Biochemist: What surface does this nanobody cover on its target, an SgcJ/EcaC family oxidoreductase from a Gemmatimonadales bacterium?

Structural biologist: An aromatic-rich helix, the strands beside it and several surrounding loops. All structures and outcomes here come from computer prediction, with nothing measured at the bench.

Biochemist: The target sequence is: MAGLRRVSMLGIMVFAMSGACRPKDGPPPDQSAPSGLSPADEARIRSVDSAFMAAANAGDAEAVAAVYADDGALLAPNLPPQKGRDAIKAFWGGFLDVYTVRFEVASDTIEGRGDLAYNQGRYRFSAVPKAKGAPGVADEGKFIEILRKQPDGSWKYVLDMYSSNLALQH

The starting binder, numbered sequentially rather than by an antibody scheme, is: EVQLVESGGGLVQPGGSLRLSCAASGGTFGIAFFGWFRQAPGKEREFVAAIATSNGNTAYADSVKGRFTISADNSKNTAYLQMNSLKPEDTAVYYCAKGFIGRWYDWGQGTLVTVSS

Backbone model:
């Protein structure tokens, strides 16, 4: 299927079109070397962030850790890397056991090739202590996640780095 | 308004031990993470150790692994730093902080540890 690029050198290049022309019997359009992700893979990558938010907002550290690859790493500010799902679960569990949270995550840029992608974006959250009478906390910042496509076609975080926009209080 | 008060600093000989305490007051809820930091004269404040109070997960700076142990007593809202095999380079003001997910705030005023002959 396709209409051909054809213009007098200024013609119109669109392939869903009526048919001045379509590809002759040449090579197919270059679908084997995309400069970015397929729409399906991009949607799957966005859904990893959605799964993270849903799990965190439900207070479910095991489900949060499940969006990371088995060998994934969480690169939180001011702490050593948390490597592997068990360490990542313990990290998020320490926070989610004490606070009811509302995480919001928004992607700014998603790009990738083959089975590797990055997702750079912004986050914010508010958190209310489960214990009565304590003040809530909030944060906002930016992140970059490196994701790898799994054998089953899903995507998982292999690196997850974030940095607060808020100044440290000293 | 949570206040953090460090105690247990002092003068100790190389190879000796000290136990620092960080007591939290002014709040009615558990602290998600306690952290210990230190600052030697003329240097930046650096991370020493952290503990998640709900599940006991810990993290340590490489320079203190195997020598220092962080712990918490949730019933007292208190964290401890057991410092063994102390070296002169451990000399610093030690600060306790409350934090979550890598963001630290609500700092104590510090307790001085001096390791010297």

Each variant is compared with the parent, the best design so far. Binder Asn55, in CDR2, hydrogen-bonds to the backbone of target Ala90. True or false: Asn55Thr would boost affinity.

Structural biologist: False; predicted affinity falls sharply, and no reliable binding mode emerges. Threonine's shorter, branched side chain may not reach that backbone.

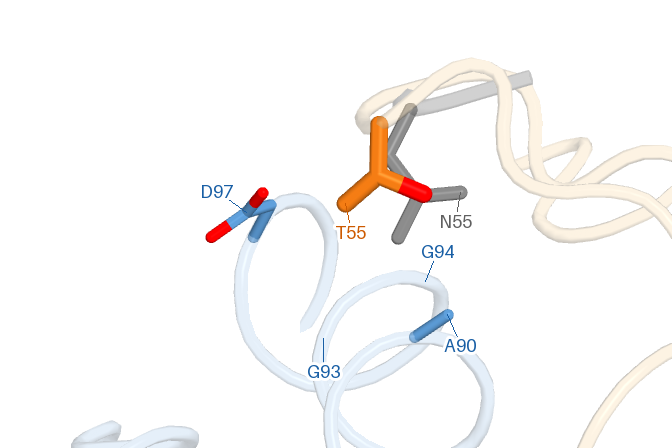
Asn55Thr near target Ala90, Gly94 and Asp97, with the old side chain gray, the new one orange and target residues blue. These views use one predicted model apiece and draw its polar contacts as dashes; the text counts only contacts that most of the models share.

Biochemist: Neighbouring Ser54 touches and hydrogen-bonds to target Asp97. Does Ser54Ile favour binding or disfavour it?

Structural biologist: Strongly disfavours it, in prediction, leaving the placement uncertain. Isoleucine removes the hydroxyl and probably crowds a carboxylate with hydrocarbon.

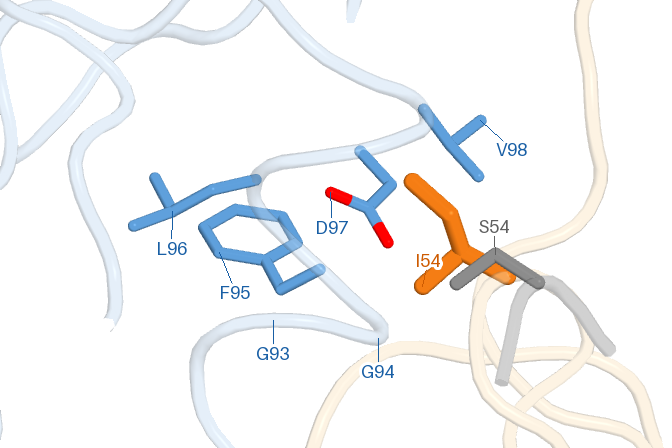
Ser54Ile laid onto the parent's pose, near target Gly94, Asp97 and Val98.

Biochemist: Which direction does affinity move with Asn55Tyr, at the residue bonded to target Ala90?

Structural biologist: Steeply downward, as modelled, with no dependable pose. Tyrosine can donate a hydrogen bond, but its hydroxyl probably lies too far out.

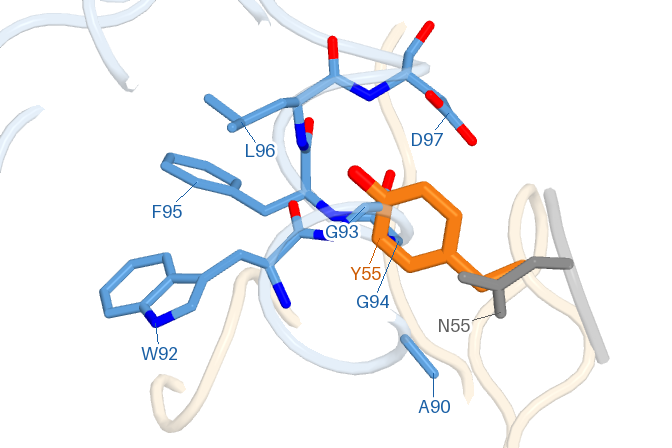
Asn55Tyr laid onto the parent's pose, beside target Ala90, Gly93 and Gly94.

Biochemist: Asn57, also in CDR2, rests against target Ala90. True or false: Asn57Asp would raise affinity.

Structural biologist: False; computed affinity drops greatly, and the docking becomes uncertain. A negative charge may be costly against this largely nonpolar patch.

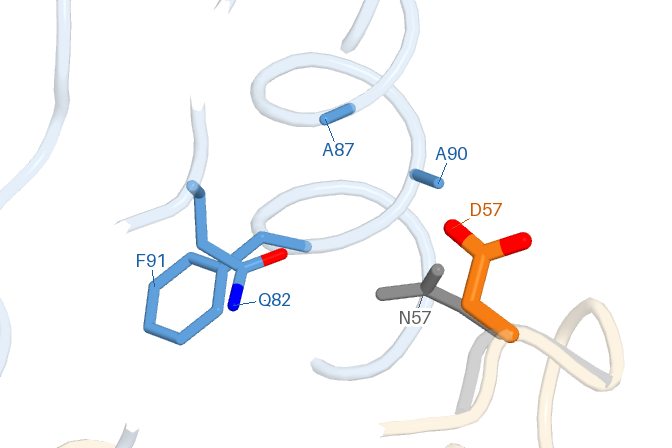
Asn57Asp laid onto the parent's pose, near target Gln82, Ala90 and Phe91.

Biochemist: Does Asn55Phe, putting a plain ring where the amide meets target Ala90, favour binding?

Structural biologist: It is predicted to disfavour it heavily, without a convincing complex. Phenylalanine cannot make the side-chain hydrogen bond, and its bulk may not fit.

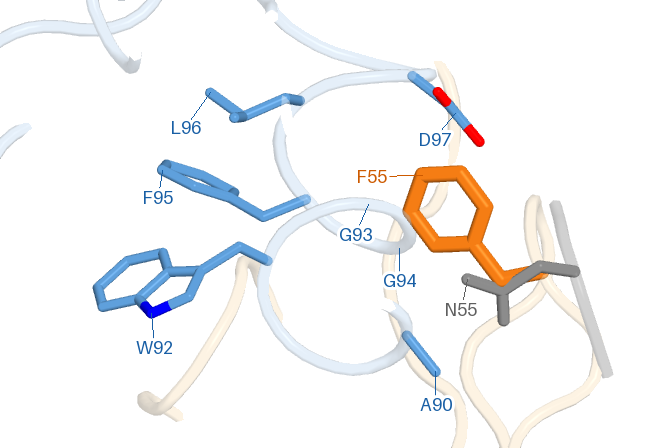
Asn55Phe laid onto the parent's pose, beside target Ala90, Gly93 and Gly94.

Biochemist: Asn55Asp keeps the shape of that partner for target Ala90. Which way does affinity move?

Structural biologist: Far downward in the prediction, again with no settled pose. Aspartate cannot donate to a backbone carbonyl and may repel target Asp97. Together, these swaps suggest a need for a donor with asparagine's reach.

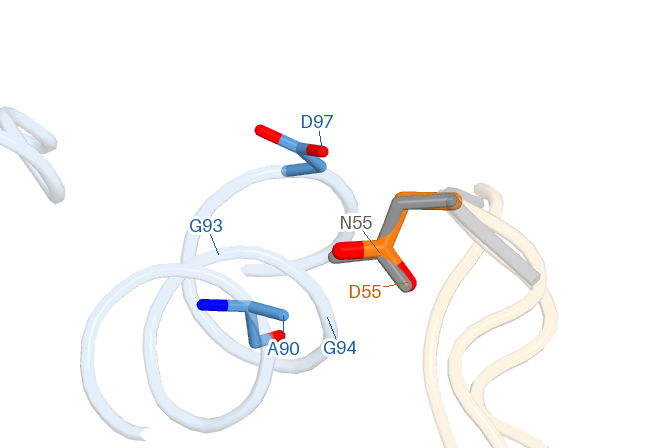
Asn55Asp laid onto the parent's pose, near target Ala90 and Asp97.

Biochemist: In CDR3, Phe100 lies against target Phe95 and Val137. True or false: Phe100Leu would boost affinity.

Structural biologist: True, predicted affinity rises substantially. Leucine keeps those contacts and adds target Tyr99, although binder Ala59 leaves target Pro80. A smaller, more flexible hydrophobic group probably settles better here. This variant becomes the parent.

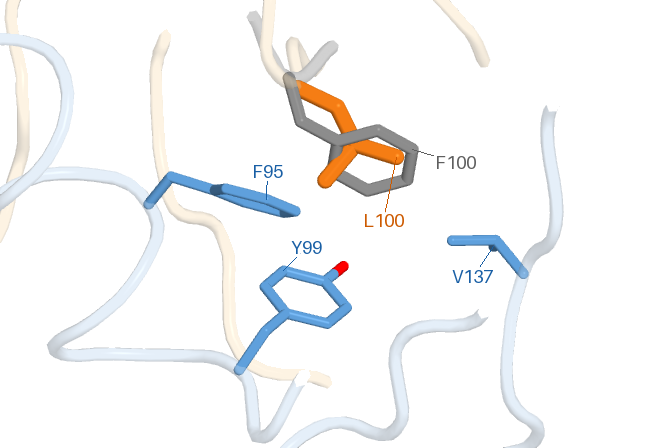
Phe100Leu among target Phe95, Tyr99 and Val137.

Biochemist: Ile31, in CDR1, only grazes target Val98. Does Ile31Leu favour binding or disfavour it?

Structural biologist: Disfavours it, according to the model. Leucine contacts target Val98, Tyr99 and Pro129, with a backbone hydrogen bond to Tyr99, and binder Ser54 gains contacts too. But binder Phe29, Ala32 and Phe33 lose target Ala134, Val98 and Phe95, respectively. The local gain may come at the expense of the loop's overall fit, so Ile31 stays.

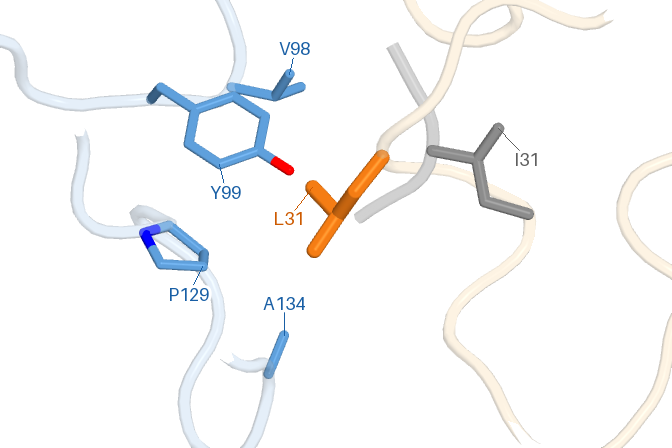
Ile31Leu beside target Val98, Tyr99 and Pro129.

Biochemist: Trp104, in CDR3, covers target Asn78 and Leu79. Where does affinity go with Trp104Glu?

Structural biologist: Sharply downward, by computation, and the binder has no clear placement. A charged glutamate is presumably a poor substitute for a broad ring against leucine.

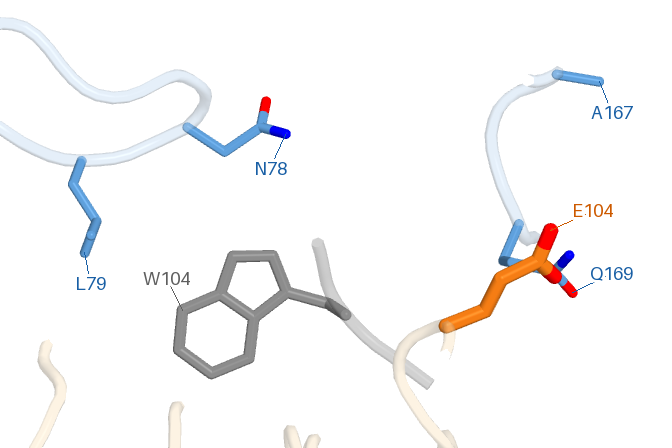
Trp104Glu laid onto the parent's pose, near target Asn78 and Leu79.

Biochemist: In this parent, Arg103 leans on target Ser164 and Leu166. True or false: Arg103Lys would improve affinity.

Structural biologist: False; modelled affinity falls a long way, with no trustworthy pose. Keeping the positive charge is not enough, though the contacts don't reveal why.

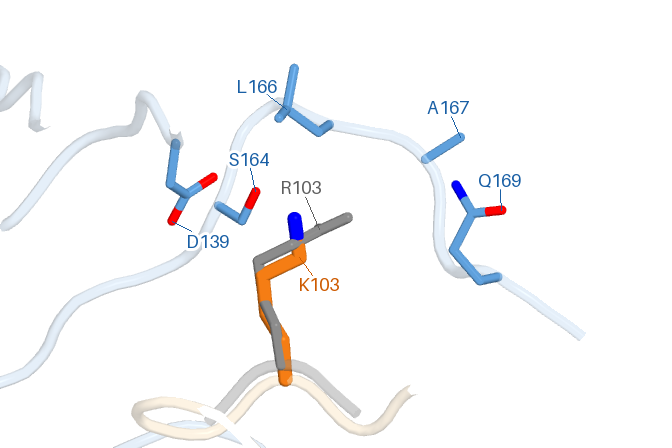
Arg103Lys near target Asp139, Ser164 and Leu166.

Biochemist: Gly30, in CDR1, just brushes target Val98, Tyr99 and Pro129. Does Gly30Val favour binding?

Structural biologist: It strongly favours predicted binding. Valine nestles against those residues and target Ala134, probably filling a hydrophobic space that glycine leaves empty. Binder Thr28 gains target Gly133 and Ala134, while binder Phe29 loses Ala134 and Trp107 loses target His170. Val30 joins Leu100 in the parent.

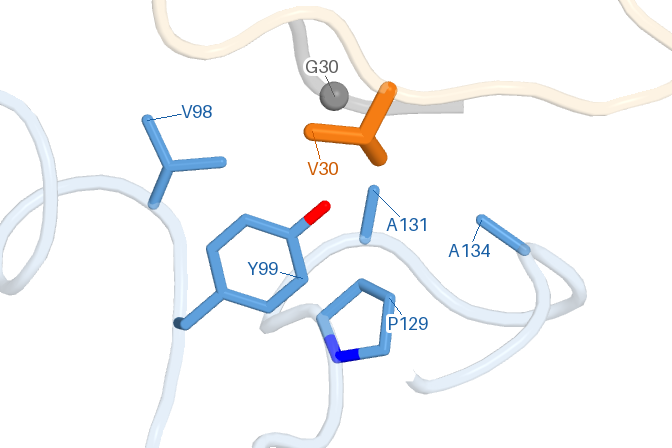
Gly30Val among target Val98, Tyr99, Pro129 and Ala134.

Biochemist: With Thr28 now against target Gly133 and Ala134, which direction does Thr28Ala move affinity?

Structural biologist: Nowhere; predicted affinity stays put. Alanine touches the same residues, suggesting that the hydroxyl contributes little. The parent keeps threonine.

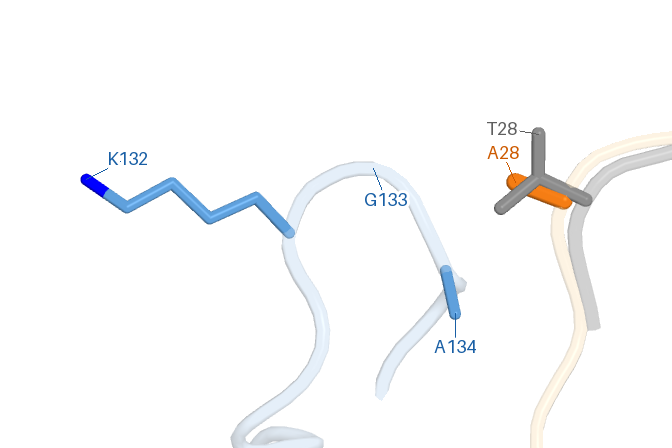
Thr28Ala beside target Lys132, Gly133 and Ala134.

Biochemist: Ile101, in CDR3, sits among target Phe91, Trp92, Phe95 and Phe125, and its backbone hydrogen-bonds to target Tyr162. True or false: Ile101Leu would boost affinity.

Structural biologist: False; computed affinity stays about level. Leucine preserves all those interactions, while binder Leu100 loses target Phe125 and binder Trp107 regains target His170. The aromatic pocket seems to accept either isomer, and Ile101 remains.

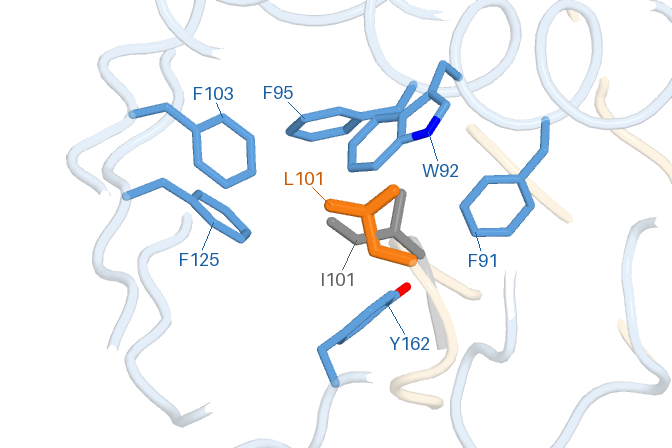
Ile101Leu among target Phe91, Trp92, Phe95, Phe125 and Tyr162.

Biochemist: Ala52, in CDR2, makes only slight contact with target Gly94. Does Ala52Asn favour binding or disfavour it?

Structural biologist: Markedly disfavours it, in prediction, with no credible docking. Glycine lets the helix come close, probably leaving too little room for a larger, polar group.

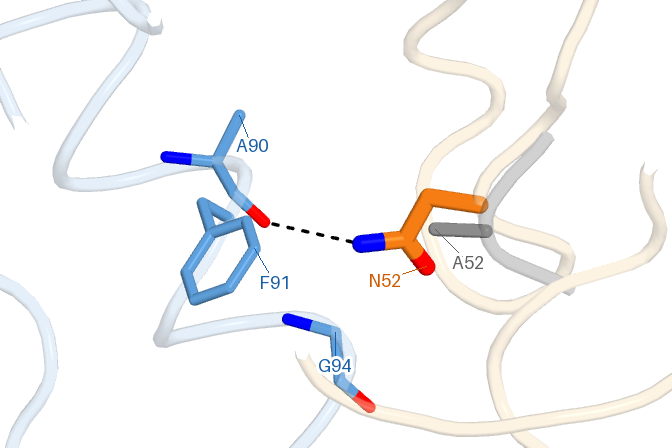
Ala52Asn near target Ala90, Phe91 and Gly94.

Biochemist: Asn57 still rests on target Ala90. Which direction does affinity move with Asn57Tyr?

Structural biologist: Upward, as modelled. Tyrosine lies against target Gln82, Ala90 and Phe91 and hydrogen-bonds to Gln82. An uncharged ring with a polar tip seems to suit this patch, consistent with aspartate's poor showing. The swap is carried forward.

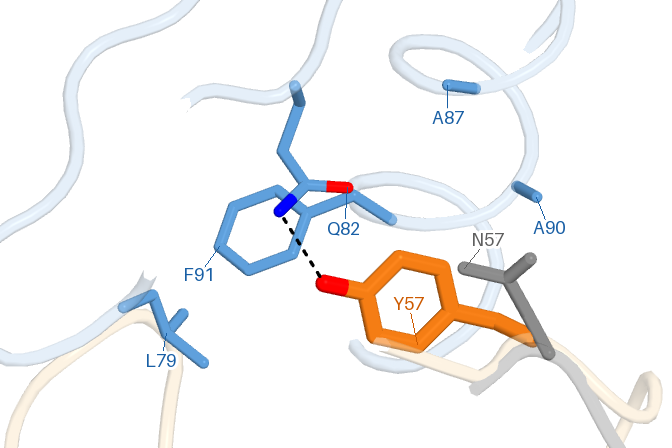
Asn57Tyr beside target Gln82, Ala90 and Phe91.

Biochemist: Arg103 now forms a salt bridge with target Asp139, touches Ser164 and Leu166, and hydrogen-bonds to Ser164 and the backbone of Leu166 and Ala167. True or false: Arg103Thr would raise affinity.

Structural biologist: False; predicted affinity stays roughly level, although threonine merely skims target Asp139. Binder Tyr57 gains target Ala87, while binder Ala32 and Phe33 lose target Val98 and Phe95. Arginine stays, but its network looks dispensable here. The contacts don't explain why threonine is tolerated when lysine is not, and those swaps have different parents.

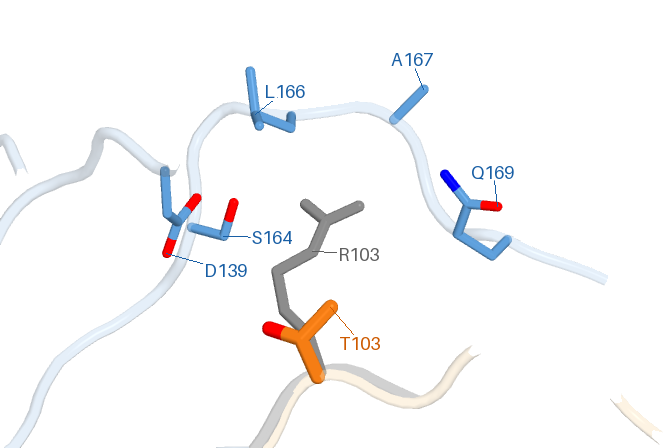
Arg103Thr near target Asp139, Ser164, Leu166 and Ala167.

Biochemist: Gly102, in CDR3, hydrogen-bonds through its backbone to target Asn78. Does Gly102His favour binding?

Structural biologist: Neither favours nor disfavours it, the model suggests. Histidine trades that bond for contacts with target Phe125 and Asp139, and binder Ile101 gains target Phe103. Binder Ala32, Leu100 and Trp104 lose target Val98, Phe125 and Asn78, respectively. Gains and losses may cancel, and glycine is retained.

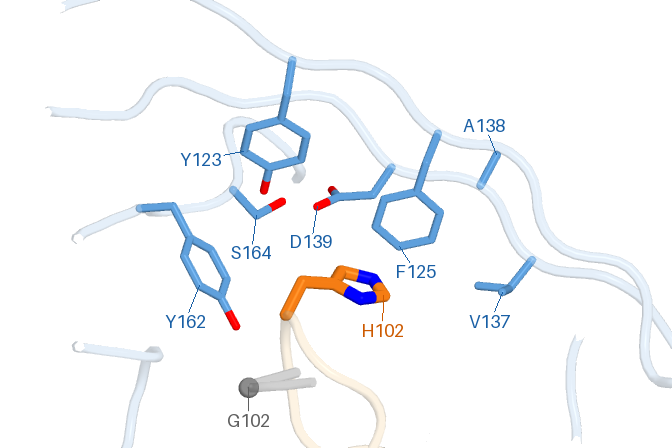
Gly102His near target Phe125, Asp139 and Tyr162.

Biochemist: Tyr105, in CDR3, touches target Gln169. Which way does affinity move with Tyr105Phe?

Structural biologist: Nowhere much, in prediction. Phenylalanine keeps that contact, though binder Arg103 loses its bond to the backbone of target Ala167. The ring appears sufficient, and the parent is unchanged.

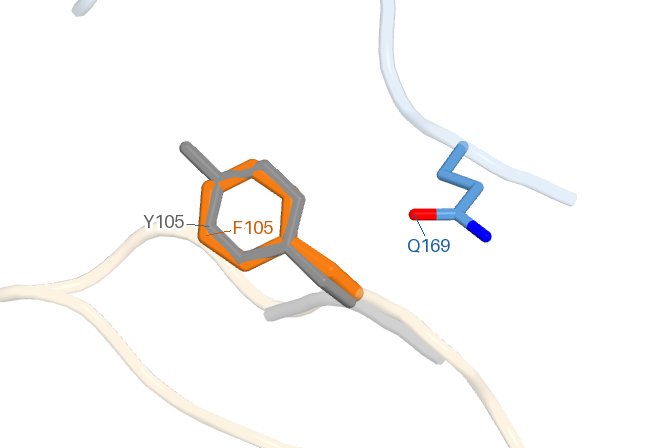
Tyr105Phe beside target Gln169.

Biochemist: Which design comes out best overall?

Structural biologist: The one combining Phe100Leu, Gly30Val and Asn57Tyr. Its predicted binding is far better than the starting binder's, with a confidently modelled interface.

Its sequence is: EVQLVESGGGLVQPGGSLRLSCAASGGTFVIAFFGWFRQAPGKEREFVAAIATSNGYTAYADSVKGRFTISADNSKNTAYLQMNSLKPEDTAVYYCAKGLIGRWYDWGQGTLVTVSS

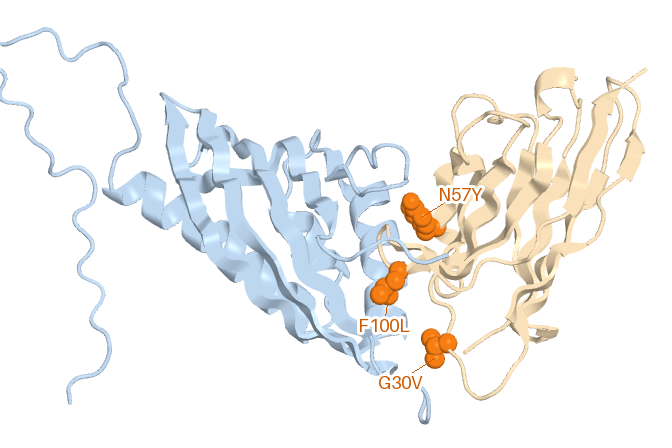
The whole final complex, with the target pale blue, the binder pale orange and side chains that differ from the start as orange spheres.

Biochemist: So what does this target want from a binder?

Structural biologist: The predictions favour aliphatic side chains against its hydrophobic surface: binder Val30 by target Val98, Tyr99 and Pro129, binder Leu100 by target Phe95 and Val137, and isoleucine or leucine at binder position 101 in the aromatic pocket. They favour rings at binder Tyr57, by target Gln82 and Phe91, and at binder Trp104, over target Leu79. Along the helix, they favour a small Ala52 in the binder and compact hydrogen-bond donors: Ser54 for target Asp97, and Asn55 for the backbone of target Ala90.

Binder positions 28, 102 and 105 tolerate the swaps tried, and 103 accepts threonine. The predictions argue against acidic residues at 55, 57 or 104, extra bulk at 52, 54 or 55, threonine at 55, leucine at 31 and lysine at 103.